# Side-chain changes in a minibinder designed against L-2-amino-thiazoline-4-carboxylic acid hydrolase

The target is bacterial L-2-amino-thiazoline-4-carboxylic acid hydrolase.

Target sequence: MKLSDKETLEYFHRSYTAVDGLWFVKVEEKYGFDTALDIDKKVWEVMPKIQSRFLKNKLKLDNGIKALIECFKVKLKLDSFKFKTEKLNEHKIKIIIHSCPWHNIMIKSGRIDLSKKVGSTICNTEYMIWAKEFGDNITFKLEKQICKGQGPCIIIFEEISKSRA

Starting binder sequence: GGAERLRRFADEFRRLAREGTVDELKAAFDRYDDVVDELVERAENKAEEERLEAANEEVTRLFQRLIPRAMEREARQGGGHHHHFFFHH

Co-folded model of the target and the binder:
Amino acid sequence: MKLSDKETLEYFHRSYTAVDGLWFVKVEEKYGFDTALDIDKKVWEVMPKIQSRFLKNKLKLDNGIKALIECFKVKLKLDSFKFKTEKLNEHKIKIIIHSCPWHNIMIKSGRIDLSKKVGSTICNTEYMIWAKEFGDNITFKLEKQICKGQGPCIIIFEEISKSRA
Amino acid sequence: GGAERLRRFADEFRRLAREGTVDELKAAFDRYDDVVDELVERAENKAEEERLEAANEEVTRLFQRLIPRAMEREARQGGGHHHHFFFHH
């Protein structure tokens, strides 16, 4: 019996998210929530570097906000986020996430409290590092979060003009 | 329209929370999420998007109330082997 490519991707996505979630829970059980969250934050300080550098290489992209957005959209798609993008101007892009697989996993597990606390910490760290990997002059802003009950997640990436020299 | 289609899932969630399994309820949520994505993608204006977002928030909050109750009911019936994975992000 052979799995389709789609089924194979689903297997690995489920496995990857389960491993991450189980580590959090096992650390929480043994050392408490604050320790688990701190360790998880450290994991997600590194994961964006791994993911973005892989995608930059595979897609043959340089730095800058255009490259950031192309790689970030691929990452969201591979992780099964459902989202839209809006180009506010040539240097400022808005990403609107109406379905987050991490939030969905947590609400299906009956842990909405966990989604709220973890999401507010981890997403800020993760997206900041995504921006930094493509340029020190790129900022990020997380205006709204699904996990906080604020409607869709709204992420703003903006490329700030380099100072004139 | 689209917002009313989303709200009709509320009845399915309530029914499954009473009469179905936790796995059936989770599967229904996944189908619901796909319908939300379809409708948001096809929305033609901001007002339609806002109505869809409001309905999605309403129906998702209902699911959030129902799923722990369904899990508790199933655990009492099943004798305690129902372990749900916790994930983060």

All structures and outcomes below are computed predictions, and none has been confirmed by experiment.

## 1. D33S

The binder mutation D33S gives a predicted loss against the starting design. The aspartate, in the binder's second helix, forms a salt bridge with target K82 and a hydrogen bond to target S99, whereas the short, neutral serine only grazes target N104. Binder D34 also loses its bridge to target K82, and binder D37 its hydrogen bond to target H98. The starting design remains the incumbent, the best design so far.

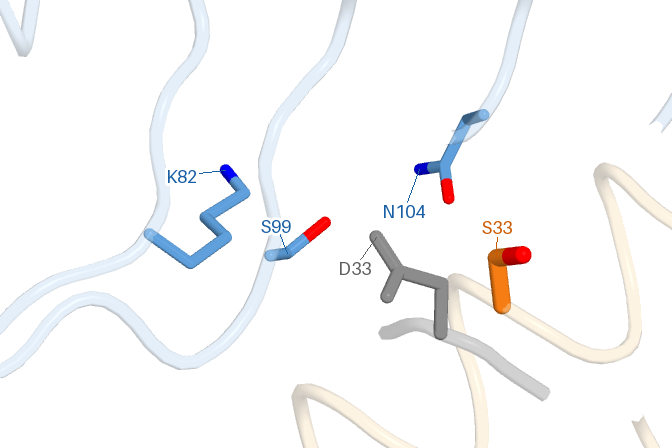
D33S, with the old side chain in gray, the new one in orange and target K82, S99 and N104 in blue. In every panel, a dashed line is a polar contact in that particular model; a bond that most other predictions lack is treated as absent in the text.

## 2. D30E and Q64I

The double mutant D30E and Q64I ranks far lower. In the incumbent, binder D30 in helix 2 pairs with target K108, and binder Q64 in helix 3 rests against target I107 and I112. The mutant cannot be placed reliably on the target, so its contacts are unknown, and neither mutation can be blamed alone.

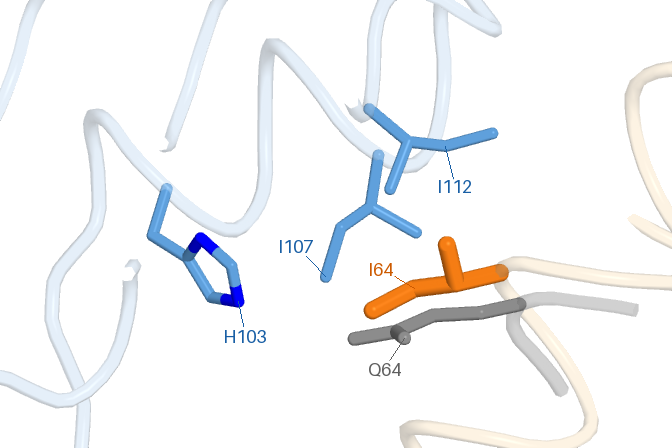
Q64I with target H103, I107 and I112.

## 3. E57S

E57S leaves the ranking essentially unchanged and is not kept. The glutamate in helix 3 only brushes target Q150 and G151, and serine makes no lasting contact, so there appears to be little to lose.

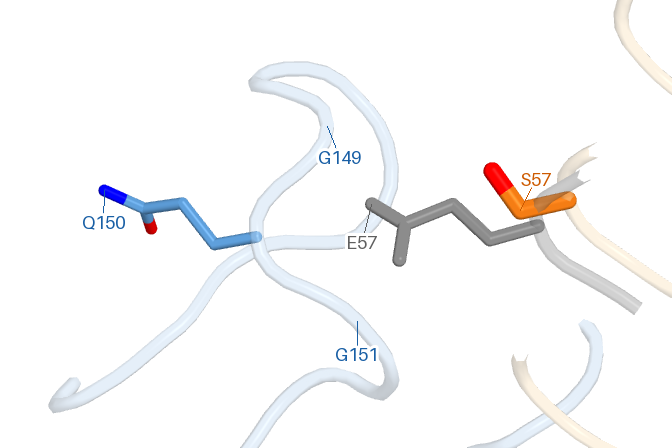
E57S beside target G149, Q150 and G151.

## 4. E49N

E49N is neutral by the score, and the incumbent stands. Binder E49, in helix 3, forms a salt bridge with target K84 but also lies near the like charge of target E86. Asparagine engages neither, so the removal of an attraction and a repulsion may roughly cancel.

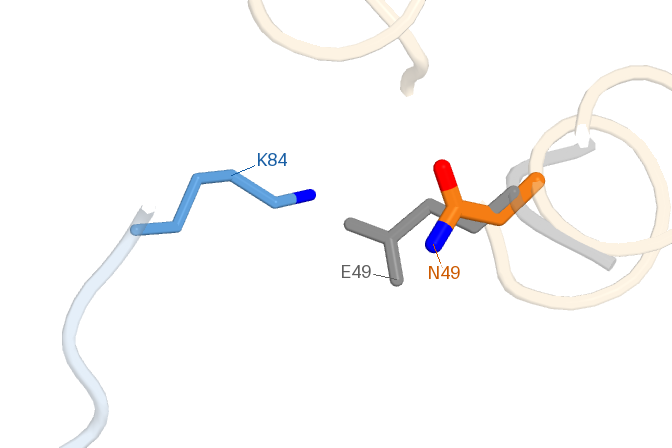
E49N with target K84.

## 5. H88K

With H88K, predicted binding is about the same, and histidine is retained. Neither side chain, in the binder's terminal loop, holds a stable contact with the target. Nearby, binder F86 picks up target L22 without evident benefit.

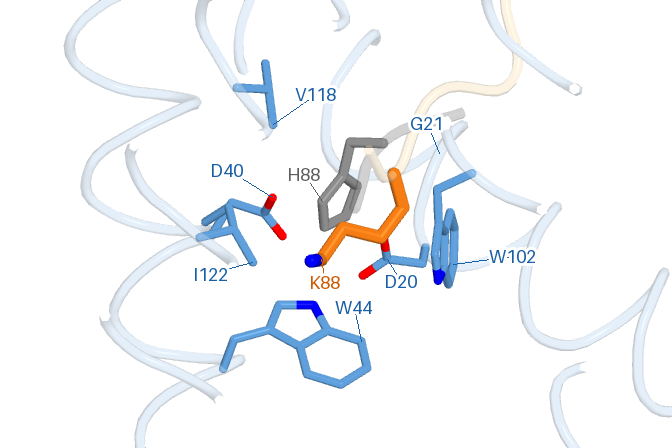
H88K and target residues including D20, W44 and W102.

## 6. D30R

D30R produces a large predicted loss. It replaces the acidic partner of target K108 with a long, positive side chain, and no dependable binding arrangement emerges. Exchanging attraction for repulsion is a plausible cause, although greater length could also matter, since the earlier mutant containing D30E fares similarly.

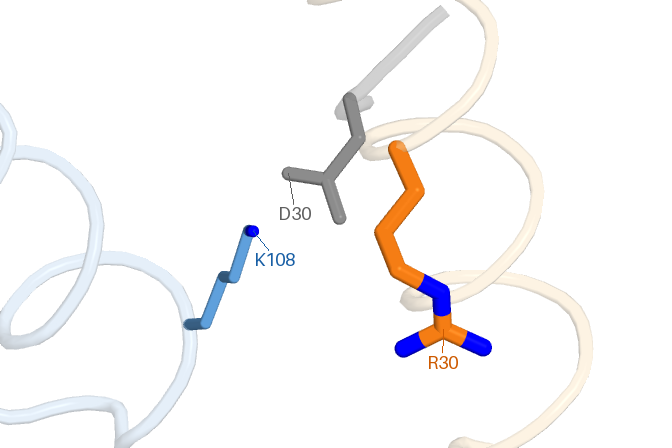
D30R with target K108.

## 7. E57L

The E57L mutant is predicted to bind more tightly and becomes the incumbent. Where glutamate skims target Q150 and G151, leucine settles against G149 in the same target loop. Binder R61 gains a hydrogen bond to the backbone of target G149, and binder Q64 gains one to target H103. Because serine at position 57 brings no gain, the benefit probably comes from nonpolar bulk against the glycine rather than from charge removal alone.

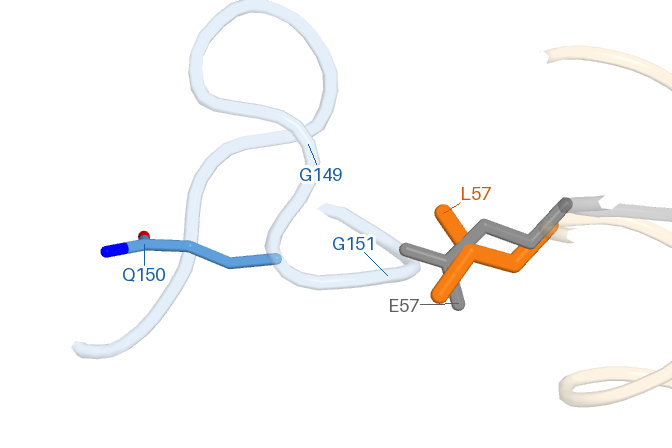
E57L beside target G149, Q150 and G151.

## 8. D37N and E41P

Together, D37N and E41P are inferior by the score to the new incumbent. Asparagine preserves the aspartate's contact with target K82 and hydrogen bond to target H98, while proline trades slight contact with target F83 and K84 for packing against H98. However, binder D33 and D34 lose their salt bridges to target K82. Proline may disturb helix 2, but its effect cannot be separated from that of D37N.

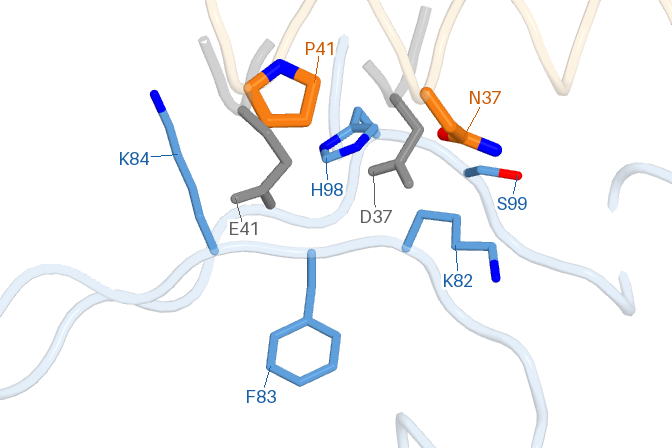
D37N and E41P with target K82, F83, K84, H98 and S99.

## 9. K26E

K26E ranks lower. Both residues lie against target K108 from helix 2, and the glutamate forms no salt bridge with it despite the opposite charge. Elsewhere, binder K46 gains a bridge to target E86, and binder F87 reaches target V25 and M106. These contacts do not explain the loss.

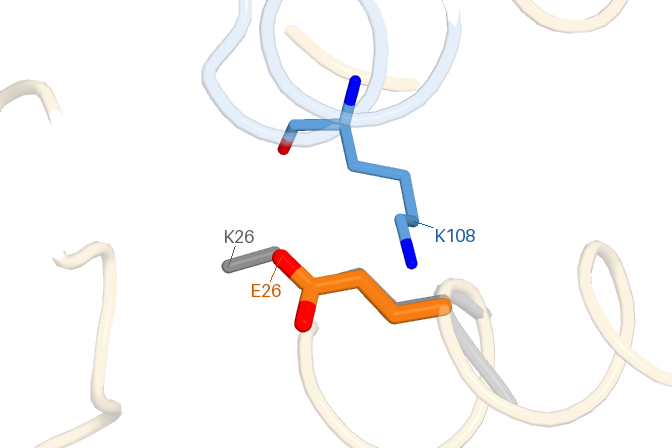
K26E with target K108.

## 10. F29W

The F29W mutant is predicted to bind more weakly. Tryptophan in helix 2 covers the same target residues as phenylalanine: N104, I107 and K108. Binder D33 gains a hydrogen bond to target N104, but binder Q64 loses its bond to target H103, suggesting that the larger ring unsettles the neighboring fit.

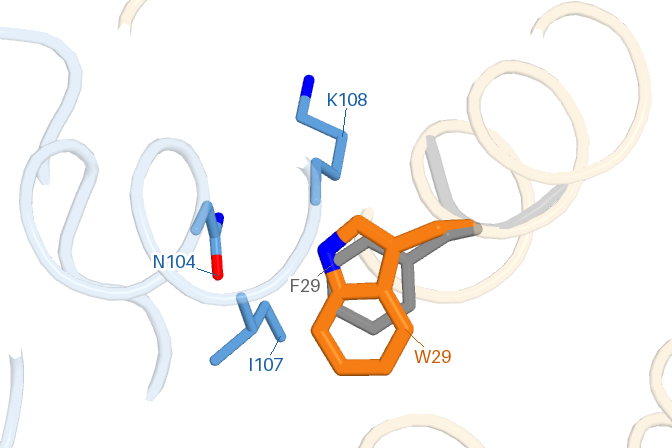
F29W with target N104, I107 and K108.

## 11. D33L

A predicted loss follows D33L. Leucine leans on target N104 but cannot reproduce the salt bridge to target K82 or the hydrogen bond to target S99, and binder D34 again loses its bridge. New nonpolar contacts from binder F85 and F86 do not compensate. Taken with D33S, this points to a need for the carboxylate.

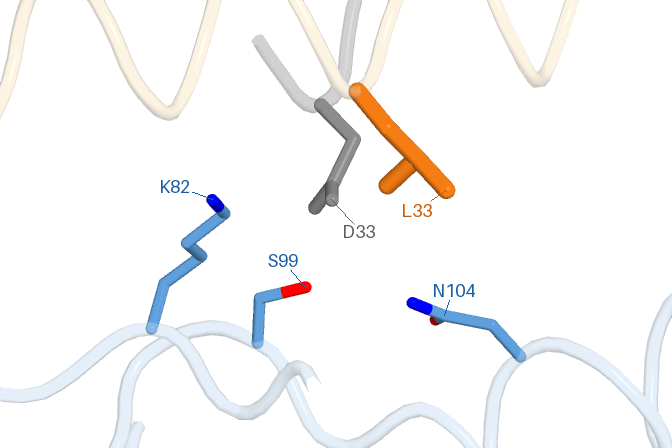
D33L with target K82, S99 and N104.

## 12. F29L and D30E

The combination of F29L and D30E is far inferior by the score. It alters both the ring lying over target N104, I107 and K108 and the acid paired with K108, and the resulting complex is too uncertain to interpret. D30E is common to this mutant and mutant 2, which casts suspicion on the longer acid, but it is not tested alone.

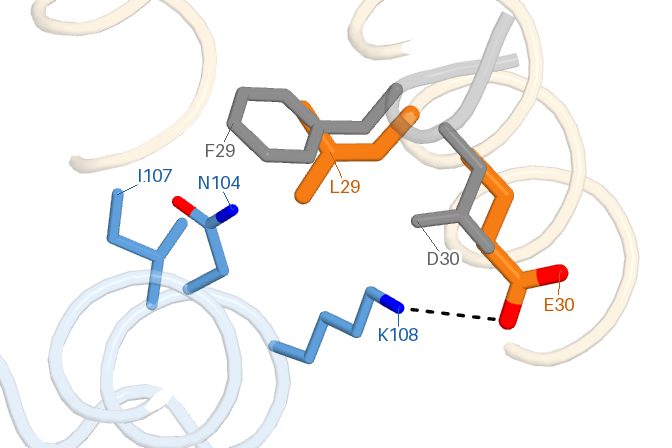
F29L and D30E with target N104, I107 and K108.

## 13. Y32F and E53N

Y32F with E53N yields a predicted gain, and both are carried forward. Binder position 32, in helix 2, has no persistent target contact with or without its hydroxyl, and position 53, in helix 3, meets target P152 as either residue. Binder K46 now bridges to target E86, and binder F87 recovers its starting contacts with target G21 and I105. A smaller, neutral residue may suit the proline's surroundings, but neither mutation can be credited separately.

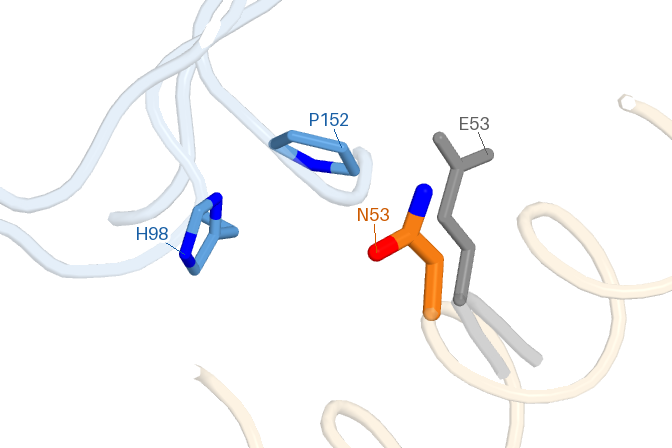
E53N with target H98 and P152.

## 14. E41Q

E41Q ranks higher and joins the incumbent. The glutamate in helix 2 makes only glancing contact with target K84, whereas glutamine hydrogen-bonds to the backbone of target F83, in a strand. An amide can donate a hydrogen bond where a carboxylate cannot, which probably underlies the gain, even though binder E49 now approaches the like charge of target E86.

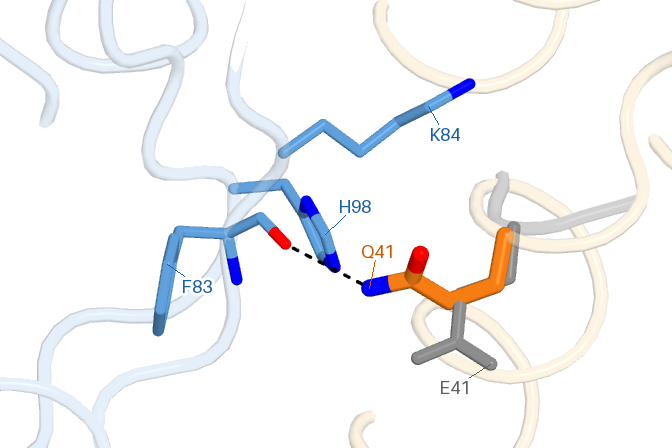
E41Q with target F83, K84 and H98.

## 15. R61Q

R61Q makes no appreciable difference to the score and is set aside. The arginine in helix 3 hydrogen-bonds to the backbone of target G149, which glutamine scarcely reaches, and binder F87 loses contact with target G21. The hydrogen bond that appeared with E57L therefore seems dispensable.

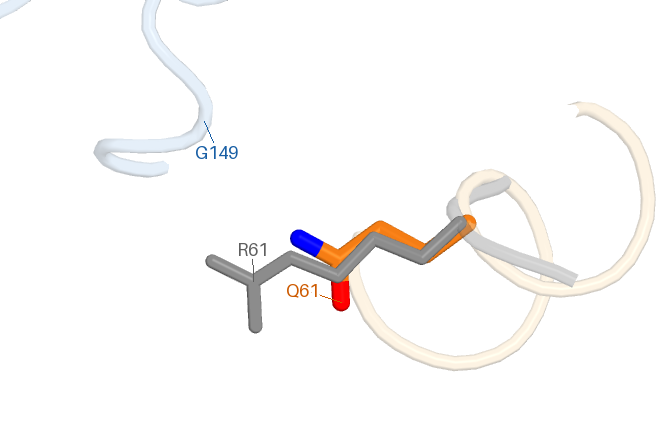
R61Q with target G149.

## 16. F63P

The F63P mutant ranks about level with the incumbent, which stays. Phenylalanine in helix 3 lies against target I107 and K108, while proline keeps only a faint contact with I107, and binder R61 loses its bond to target G149. Helix 2 may compensate: binder K26 bonds to the backbone of target K108, binder D30 presses against that lysine, and binder D33 bonds to target N104.

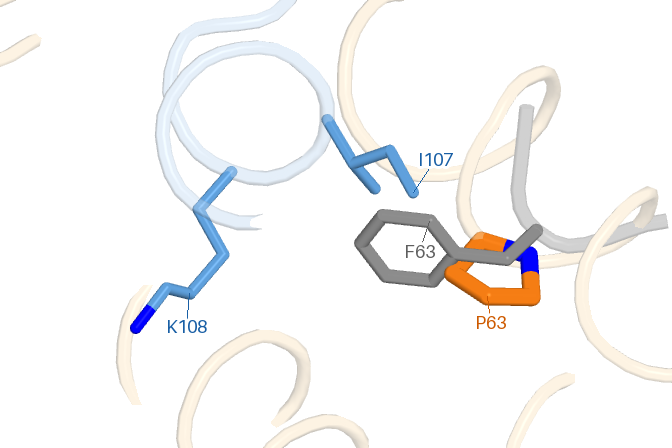
F63P with target I107 and K108.

## 17. R42A and N53Y

R42A with N53Y brings neither a predicted gain nor a loss, and the pair is not adopted. Binder position 42, in helix 2, makes no sustained target contact in either form. Tyrosine extends the asparagine's contact with target P152 to target I96 and H98, and binder I67 meets target K108. The contacts leave unexplained why this broader packing does not help.

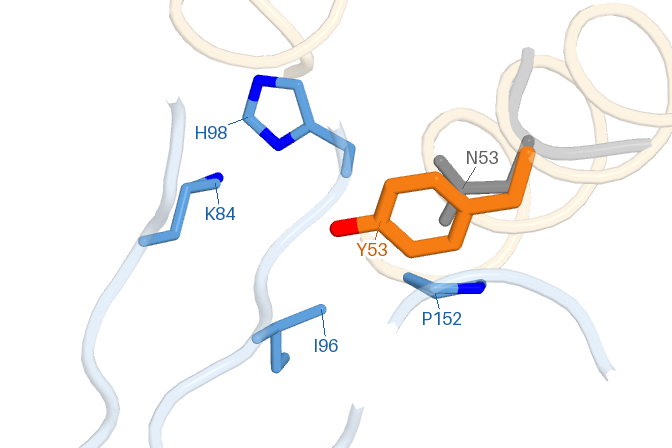
N53Y with target K84, I96, H98 and P152.

## 18. D33Y and F85I

The mutant carrying D33Y and F85I is predicted to bind far more weakly. Tyrosine lies against target S99 and N104 but lacks the aspartate's salt bridge and hydrogen bond, and binder D34 again loses its bridge to target K82. Binder loop position 85 only grazes target S109 as either residue. The earlier losses at position 33 make D33Y the likelier cause, although F85I may contribute.

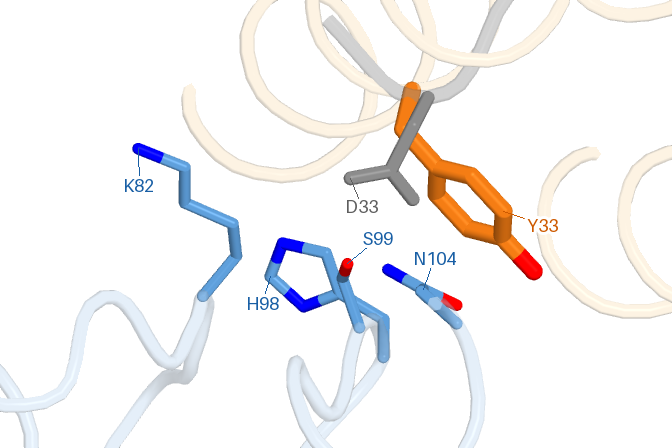
D33Y with target K82, H98, S99 and N104.

## The final design and what the target favors

The best design is mutant 14, which carries Y32F, E41Q, E53N and E57L. It ranks far higher than the starting design, and its interface is predicted with confidence.

Final binder sequence: GGAERLRRFADEFRRLAREGTVDELKAAFDRFDDVVDELVQRAENKAEEERLNAANLEVTRLFQRLIPRAMEREARQGGGHHHHFFFHH

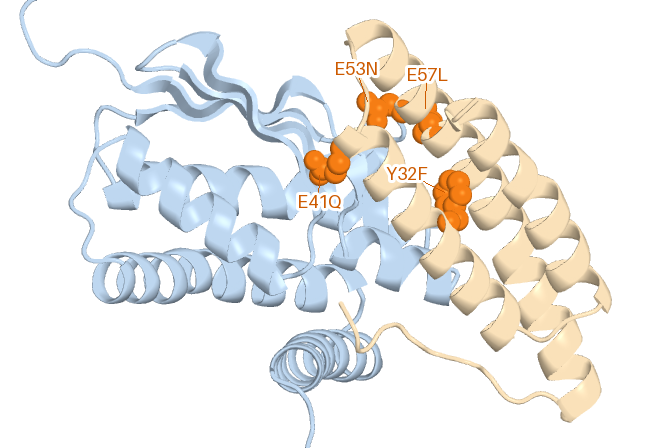
The final complex, with the target in pale blue, the binder in pale orange and the side chains that differ from the start as orange spheres.

The predictions favor short acidic side chains on helix 2 facing the target's lysines. Binder D30 pairs with target K108, while binder D33 and D34 pair with target K82, and D33 also hydrogen-bonds to target S99. Beside them, phenylalanine is preferred to tryptophan at binder position 29, over target N104, I107 and K108.

Where the target presents backbone, the predictions favor neutral residues matched to it: an amide at binder position 41 for target F83, and a nonpolar leucine at position 57 for target G149. Binder F32 and N53 are favored as a pair. Binder positions 49, 61, 63 and 88 tolerate the substitutions tried, so a visible contact is not necessarily an essential one.

The changes to avoid, by these predictions, are removing the carboxylate at binder position 33, reversing the charge at 26 or 30, and enlarging the ring at 29. Lengthening the acid at 30 and placing proline at 41 also look unfavorable, although that evidence comes only from double mutants.